The target is a lipocalin-like protein from Flavobacteriaceae: MLITAQEKECFDIKNGKFKYLDSQSNEFIVKRIDSIQVDSCTTVNFVYHSKIHWKSECEYEMTVFKVNDSLYNQILGNVFEFKIMSIENNKIKLKTKTVNKKREMEYIMNILD

The starting binder is a 115-residue nanobody: EVQLVESGGGLVQTGDSLRLSCAASGSISDYLAMAWFRQAPGKQRELVARVLNDGSTDYADFAKVRFTISRDTAKQTVYLQMSSLRPEDTAVYYCAVFRSISVYWGQGTQVTVSS

This is the structural model for those sequences.
Amino acid sequence: MLITAQEKECFDIKNGKFKYLDSQSNEFIVKRIDSIQVDSCTTVNFVYHSKIHWKSECEYEMTVFKVNDSLYNQILGNVFEFKIMSIENNKIKLKTKTVNKKREMEYIMNILD
Amino acid sequence: EVQLVESGGGLVQTGDSLRLSCAASGSISDYLAMAWFRQAPGKQRELVARVLNDGSTDYADFAKVRFTISRDTAKQTVYLQMSSLRPEDTAVYYCAVFRSISVYWGQGTQVTVSS
Repeated sequence: MLITAQEKECFDIKNGKFKYLDSQSNEFIVKRIDSIQVDSCTTVNFVYHSKIHWKSECEYEMTVFKVNDSLYNQILGNVFEFKIMSIENNKIKLKTKTVNKKREMEYIMNILD
Repeated sequence: EVQLVESGGGLVQTGDSLRLSCAASGSISDYLAMAWFRQAPGKQRELVARVLNDGSTDYADFAKVRFTISRDTAKQTVYLQMSSLRPEDTAVYYCAVFRSISVYWGQGTQVTVSS
């Protein structure tokens, strides 16, 4: 019987540490534990906290509930919807949209551990 | 989209003054703040000063006395007046625009302060 490496599934990334770049190449370090996610920008002093609600195996909502700078108060309560499209080679391909917008955007989130 | 062009950097002596300028092309009518950051060799980029949409300002501690941020809203331009420059102010100075959860960056302008 051969033992083969298995790609991660959506359940495997409900907790973890990740990294992504936004469209302007600002880097964010992400930590997700017990349905709380903390996004920390590495280029400016910006940190925000979100609640994660899983709608299905590979779909979740993220609601921002805390920011570290009042400059960002306008994002409090914003809800983002995510769909995990694939998890390959420690890369998570995501589609997302804001609840009030019809456009979808794609992100790559790298699994750090 | 938004493009930022810095100018005014250069080589100066300790004690000199410089005025940096940054002009934004494209619409920034929905921005939150404009700011100056700097990055010295081997160090992380750090906030120098920012001016919020309502005109209020924030300064890093090292900048509070010697540096002044200002803006010309009609020209979509932010300035950094630097006085009493010191060798430790040597860095690349970056213009930034805060818009939603993202930051737009200029390419930077070098400031070098010799002793």

The site combines strand residues of the target (Asp22, Asn26, Phe28, Phe46, Tyr48, Phe80), loop residues (Gln24, Thr43, Val44, Asp69, Leu71, Tyr72) and helical Gln74 and Ile75. The nanobody, numbered sequentially rather than by an antibody scheme, meets it with all three CDR loops and the framework's Phe37 and Trp105. The structures here are modeled, so every effect on binding is a prediction too. Each mutant is built from and compared with the reference, the best design so far.

## Positions 52 and 98

What happens when L52F is paired with F98M? The mutant is far inferior by the score. In the reference, CDR2's Leu52 touches target Leu71, while CDR3's Phe98 lies against target Val44, Leu71 and Tyr72. The mutant has no reliable placement, so extra bulk at 52 or the missing ring at 98 could be responsible.

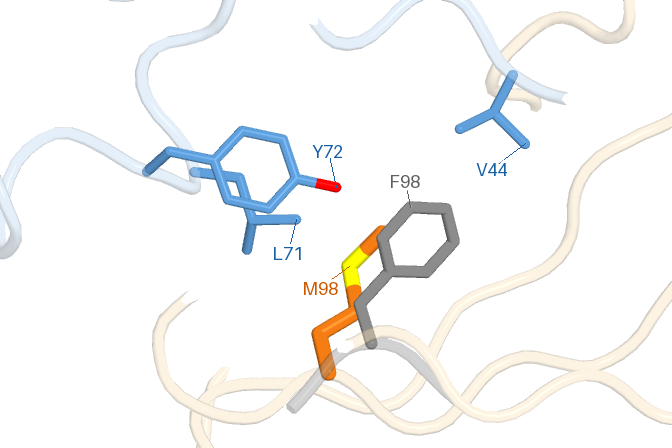
F98M beside target Val44, Leu71 and Tyr72, with the old side chain in gray, the new one in orange and target residues in blue. Each close-up shows one of several predicted models, with close polar atoms joined by dashes; the text counts only contacts that most of the models share.

## Positions 32 and 50

How do L32M and R50K fare together? Predicted binding is weaker. In CDR1, Met32 trades leucine's contact with target Leu71 for Tyr72 and Ile75, keeping Gln74. In CDR2, Lys50 preserves arginine's salt bridge to target Asp69. New contacts appear elsewhere, but the binder's Ser102 loses its hydrogen bonds to target Asp22 and Asn26, which may outweigh them.

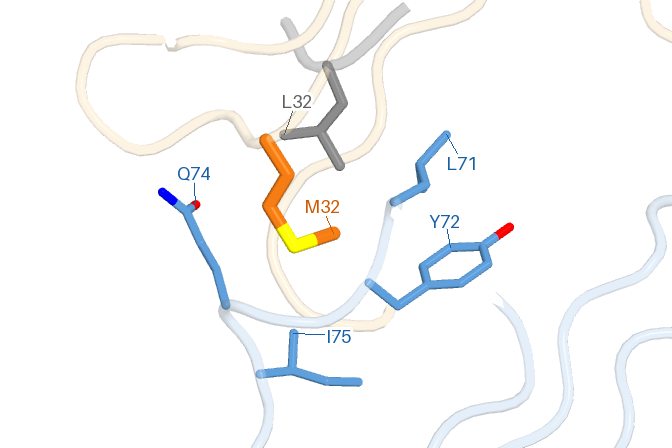
L32M with target Leu71, Tyr72, Gln74 and Ile75.

## Positions 32 and 103

What about L32I with V103F? The score is essentially unchanged, and the reference stays. In CDR3, Phe103 keeps valine's backbone hydrogen bond to target Asn26 and its contact with Val44, and also reaches Phe46 and Tyr72. Meanwhile, binder residues 32, 33 and 98 all let go of target Leu71. The gains and losses may simply cancel.

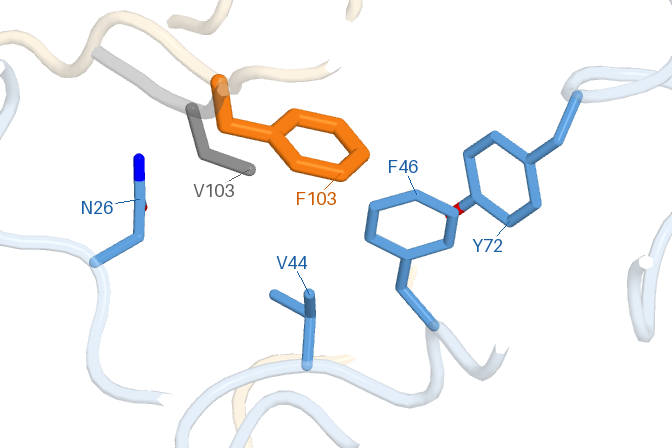
V103F with target Asn26, Val44, Phe46 and Tyr72.

## Positions 103 and 104

Do V103H and Y104N suit CDR3? They are predicted to destabilize the complex greatly. His103 hydrogen-bonds to target Tyr72, and Asn104 to Gln24, which the old tyrosine only rested against. However, position 103 leaves target Val44, and binder residues 32, 33 and 52 leave Leu71. The new polar bonds seem a poor exchange for that hydrophobic contact.

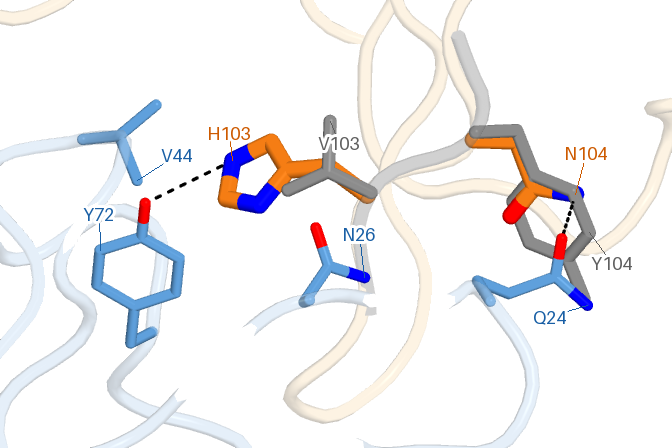
V103H and Y104N with target Gln24, Asn26, Val44 and Tyr72.

## Positions 50 and 103

What follows from R50A plus V103K? Predicted binding is much weaker, and the model cannot settle on a pose. Ala50 cannot form the salt bridge to target Asp69, and Lys103 brings a charge where valine met the nonpolar target Val44. Either could be costly.

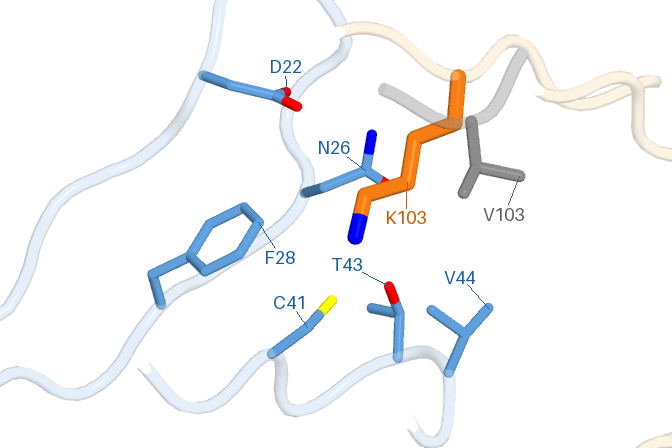
V103K laid onto the reference pose, near target residues including Asn26, Phe28 and Val44.

## Positions 32 and 33

How does CDR1 respond to L32H and A33V? This mutant is far inferior by the score. The binder's Leu32 and Ala33 both touch target Leu71 in the reference, and no dependable complex emerges with their replacements. Histidine's polarity or valine's added width might disturb that nonpolar fit.

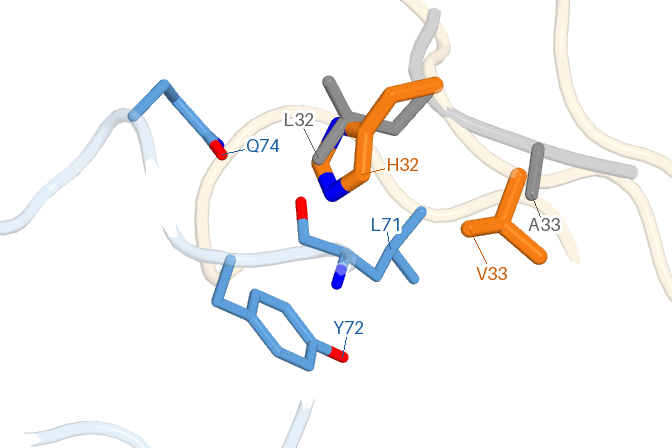
L32H and A33V laid onto the reference pose, with target Leu71, Tyr72 and Gln74.

## Position 50

What does R50K do alone? It is predicted to destabilize the complex. The salt bridge to target Asp69 survives, but the binder's Leu32 and Ala33 lose target Leu71, and its Phe98 loses Val44. Arginine's longer reach and broad charged tip may hold the binder in a position that lysine cannot reproduce.

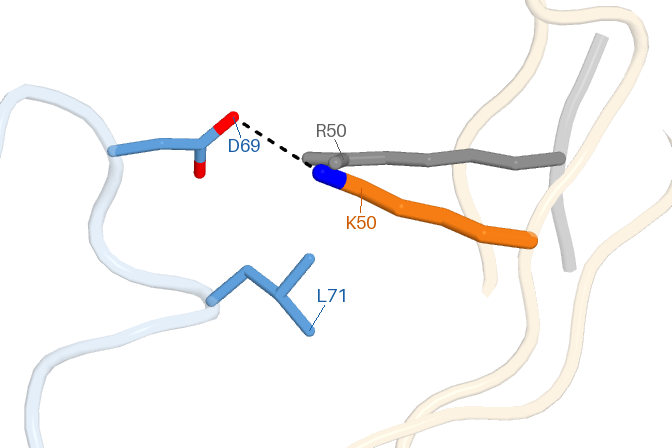
R50K with target Asp69 and Leu71.

## Positions 52 and 101

What comes of L52I with I101F? Predicted binding is stronger, and this mutant becomes the reference. Ile52 touches target Leu71 as leucine did. In CDR3, Phe101 keeps isoleucine's contacts with target Phe46 and Ile75 and extends to Tyr48, Val64 and Phe80, while the binder's Ser100 gains a hydrogen bond to target Gln74. Fuller coverage of this aromatic patch is a plausible cause, though neither swap is tested alone.

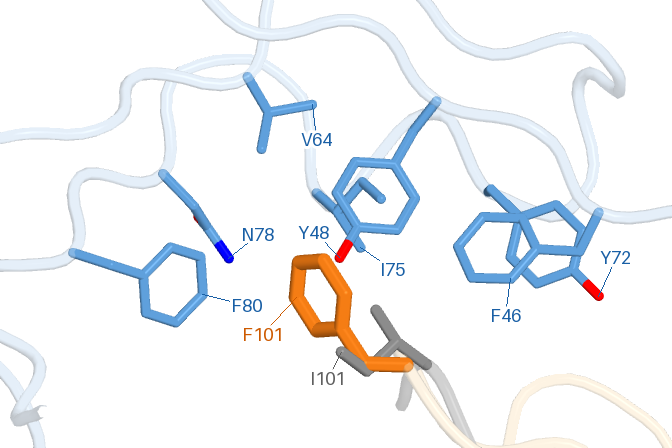
I101F among target residues including Phe46, Tyr48, Val64, Ile75 and Phe80.

## Position 100

How does S100F compare? It is inferior by the score. In CDR3, Phe100 leans on target Ile75 but gives up serine's hydrogen bond to Gln74. A small polar residue appears to suit this spot better than a large ring.

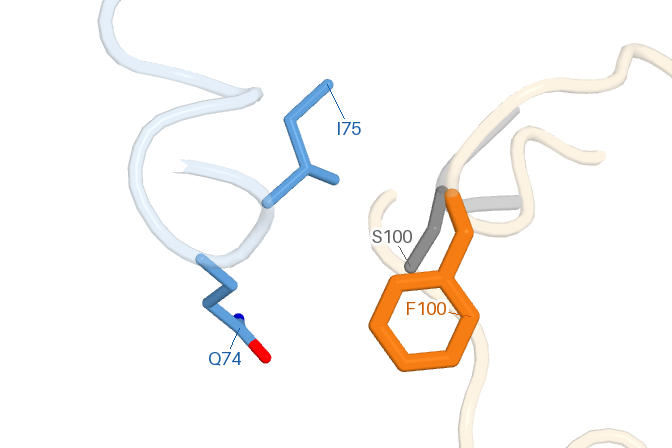
S100F with target Gln74 and Ile75.

## Position 103

What is the effect of V103S? Predicted binding is far weaker, with no trustworthy pose. The binder's Val103 bonds to target Asn26 through its backbone, which serine could also do. The likelier problem is the loss of valine's methyl groups beside target Val44, or of the branching that favors an extended backbone.

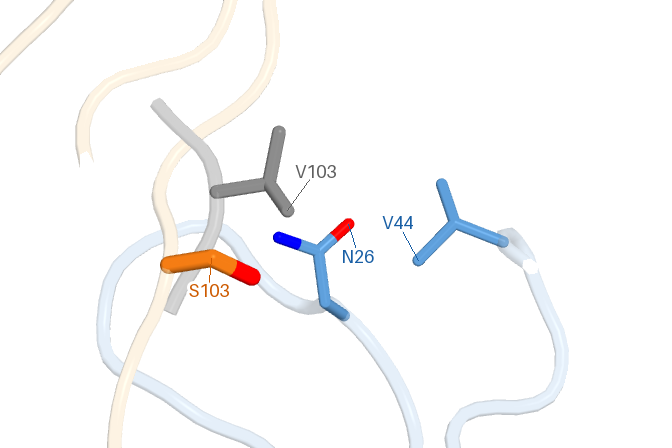
V103S with target Asn26 and Val44.

## Positions 102 and 104

Where do S102G and Y104T lead? The pair is predicted to destabilize the complex sharply. Gly102 has no hydroxyl and only grazes target Asp22 and Asn26, where serine made hydrogen bonds. Thr104 still meets target Gln24. The lost bonds and glycine's flexibility are natural suspects, but losing the tyrosine ring may also matter.

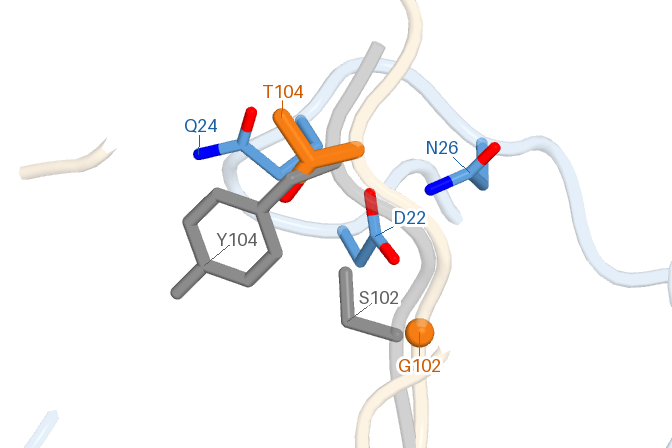
S102G and Y104T with target Asp22, Gln24 and Asn26.

## Position 101

What does F101D do? The score hardly moves, and the reference keeps Phe101. Asp101 makes no lasting contact with the target, abandoning the patch around Phe46, Tyr48 and Phe80. The binder's Phe98 picks up target Tyr72 and its Ser102 picks up Gln24, but other contacts go, so the contacts do not explain the tie. It warns against treating hydrophobic bulk at 101 as essential.

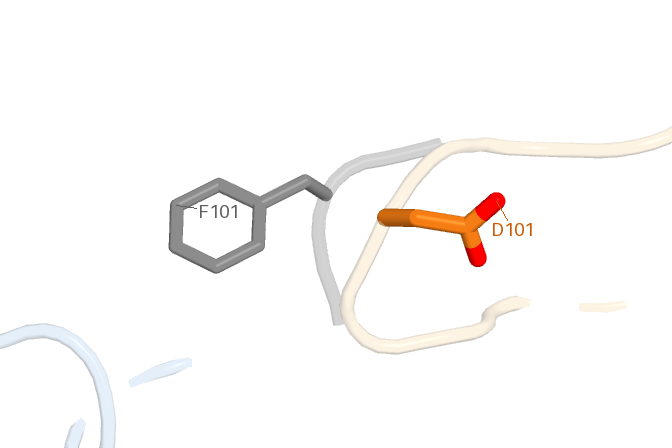
F101D with the old binder laid onto the new pose, and no target residue close enough to be drawn.

## Position 103 again

And V103T? It is superior by the score and becomes the reference. Thr103 keeps both the backbone hydrogen bond to target Asn26 and the contact with Val44, so the contacts do not reveal the gain. Threonine has valine's branched shape and a methyl group that serine lacks, and its hydroxyl may suit the polar surroundings of Asn26.

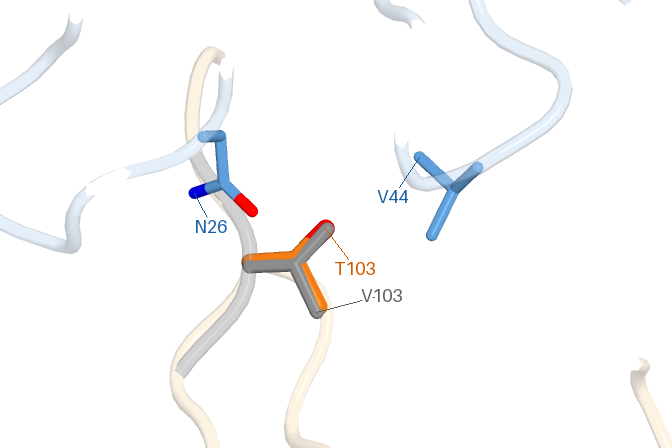
V103T with target Asn26 and Val44.

## Position 33

How does A33T play out? Predicted binding is much weaker, and the binder's placement becomes uncertain. Its Ala33 sits against target Leu71. Both this mutant and the earlier one containing valine put a branched side chain there, suggesting there is little spare room.

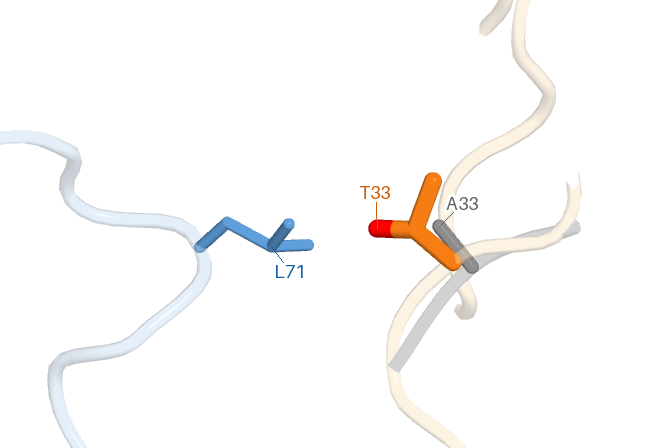
A33T laid onto the reference pose, with target Leu71.

## Positions 101 and 103

What do F101S and T103S do together? The result is far inferior by the score, without a credible pose. The swaps remove the ring that met target Tyr48, Val64, Ile75 and Phe80, and the methyl of the residue beside target Val44. Since serine at 103 was very costly alone and aspartate at 101 was tolerated, position 103 is the likelier cause.

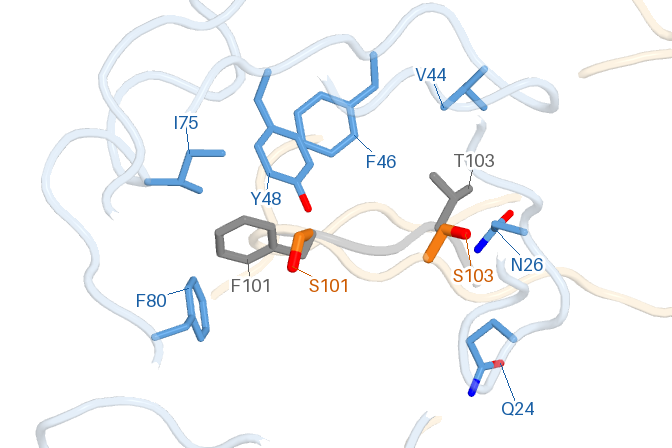
F101S and T103S laid onto the reference pose, with target residues including Asn26, Val44, Tyr48, Ile75 and Phe80.

## Positions 101 and 102

What happens with F101M and S102T? They are predicted to stabilize the complex, and both enter the reference. Met101 keeps target Tyr48, Ile75 and Phe80 and exchanges Val64 for Phe46. Thr102 retains the hydrogen bonds to target Asp22 and Asn26 and adds contact with Gln24, while the binder's Trp105 gains target Thr43. Methionine's adaptable chain and threonine's extra methyl could each help, but their shares cannot be separated.

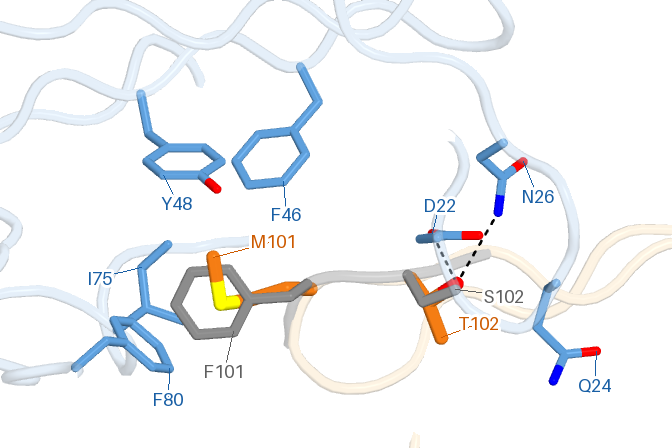
F101M and S102T with target Asp22, Gln24, Asn26, Phe46, Tyr48, Ile75 and Phe80.

## Position 98

How does F98R fare? It is predicted to destabilize the complex severely, and no convincing pose remains. The binder's Phe98 spans target Val44, Leu71 and Tyr72, a largely nonpolar surface poorly suited to a charge. The earlier mutant with methionine here also lost its pose, which is consistent with a need for the ring.

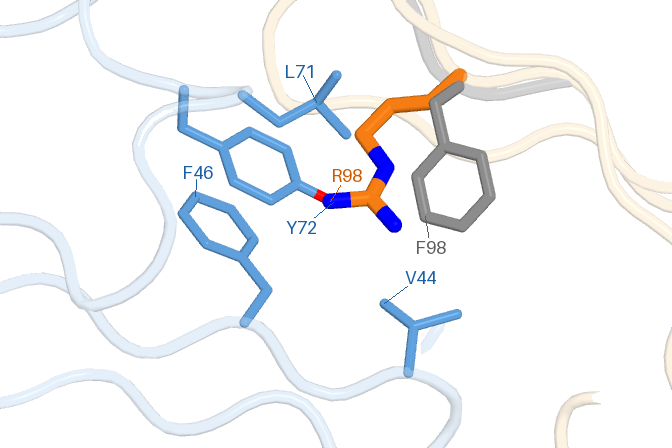
F98R laid onto the reference pose, with target Val44, Phe46, Leu71 and Tyr72.

## What this target wants

The best design overall carries L52I, I101M, S102T and V103T. It is far superior to the start by the score, and its interface is modeled with confidence.

Its sequence is: EVQLVESGGGLVQTGDSLRLSCAASGSISDYLAMAWFRQAPGKQRELVARVINDGSTDYADFAKVRFTISRDTAKQTVYLQMSSLRPEDTAVYYCAVFRSMTTYWGQGTQVTVSS

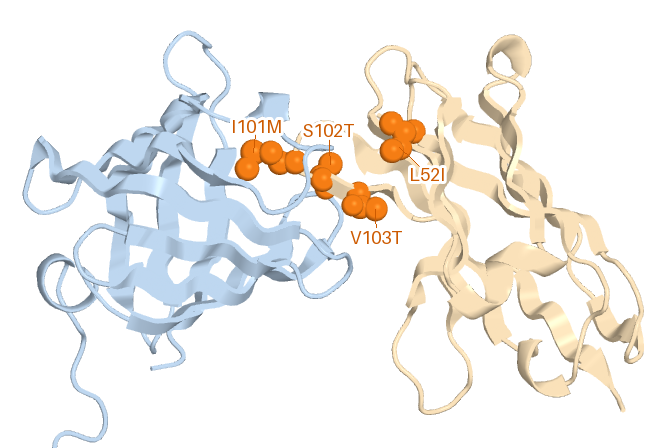
The final complex, with the target in pale blue, the binder in pale orange and side chains that differ from the start as orange spheres.

The predictions favor a close nonpolar fit around target Leu71 and Val44. On the binder, that means leucine at 32, a small alanine at 33, isoleucine or leucine at 52 and phenylalanine at 98, with the framework's Phe37 and Trp105 also meeting Val44. Arginine at 50 is preferred to lysine opposite target Asp69.

Along the binder's CDR3, they favor serine at 100 near target Gln74, a hydroxyl at 102 for Asp22 and Asn26, and threonine at 103, which bonds to Asn26 through its backbone while touching Val44. Tyr104 stays beside target Gln24, though it is never changed alone. Methionine or phenylalanine at 101 covers the patch around target Tyr48 and Phe80 in the improved designs, but the tie with aspartate leaves its importance uncertain.

The predictions argue against branching at binder position 33, a charge at 98, a bulky ring at 100 and serine at 103. Glycine at 102 and histidine or lysine at 103 also look unfavorable, though they appear only alongside other swaps.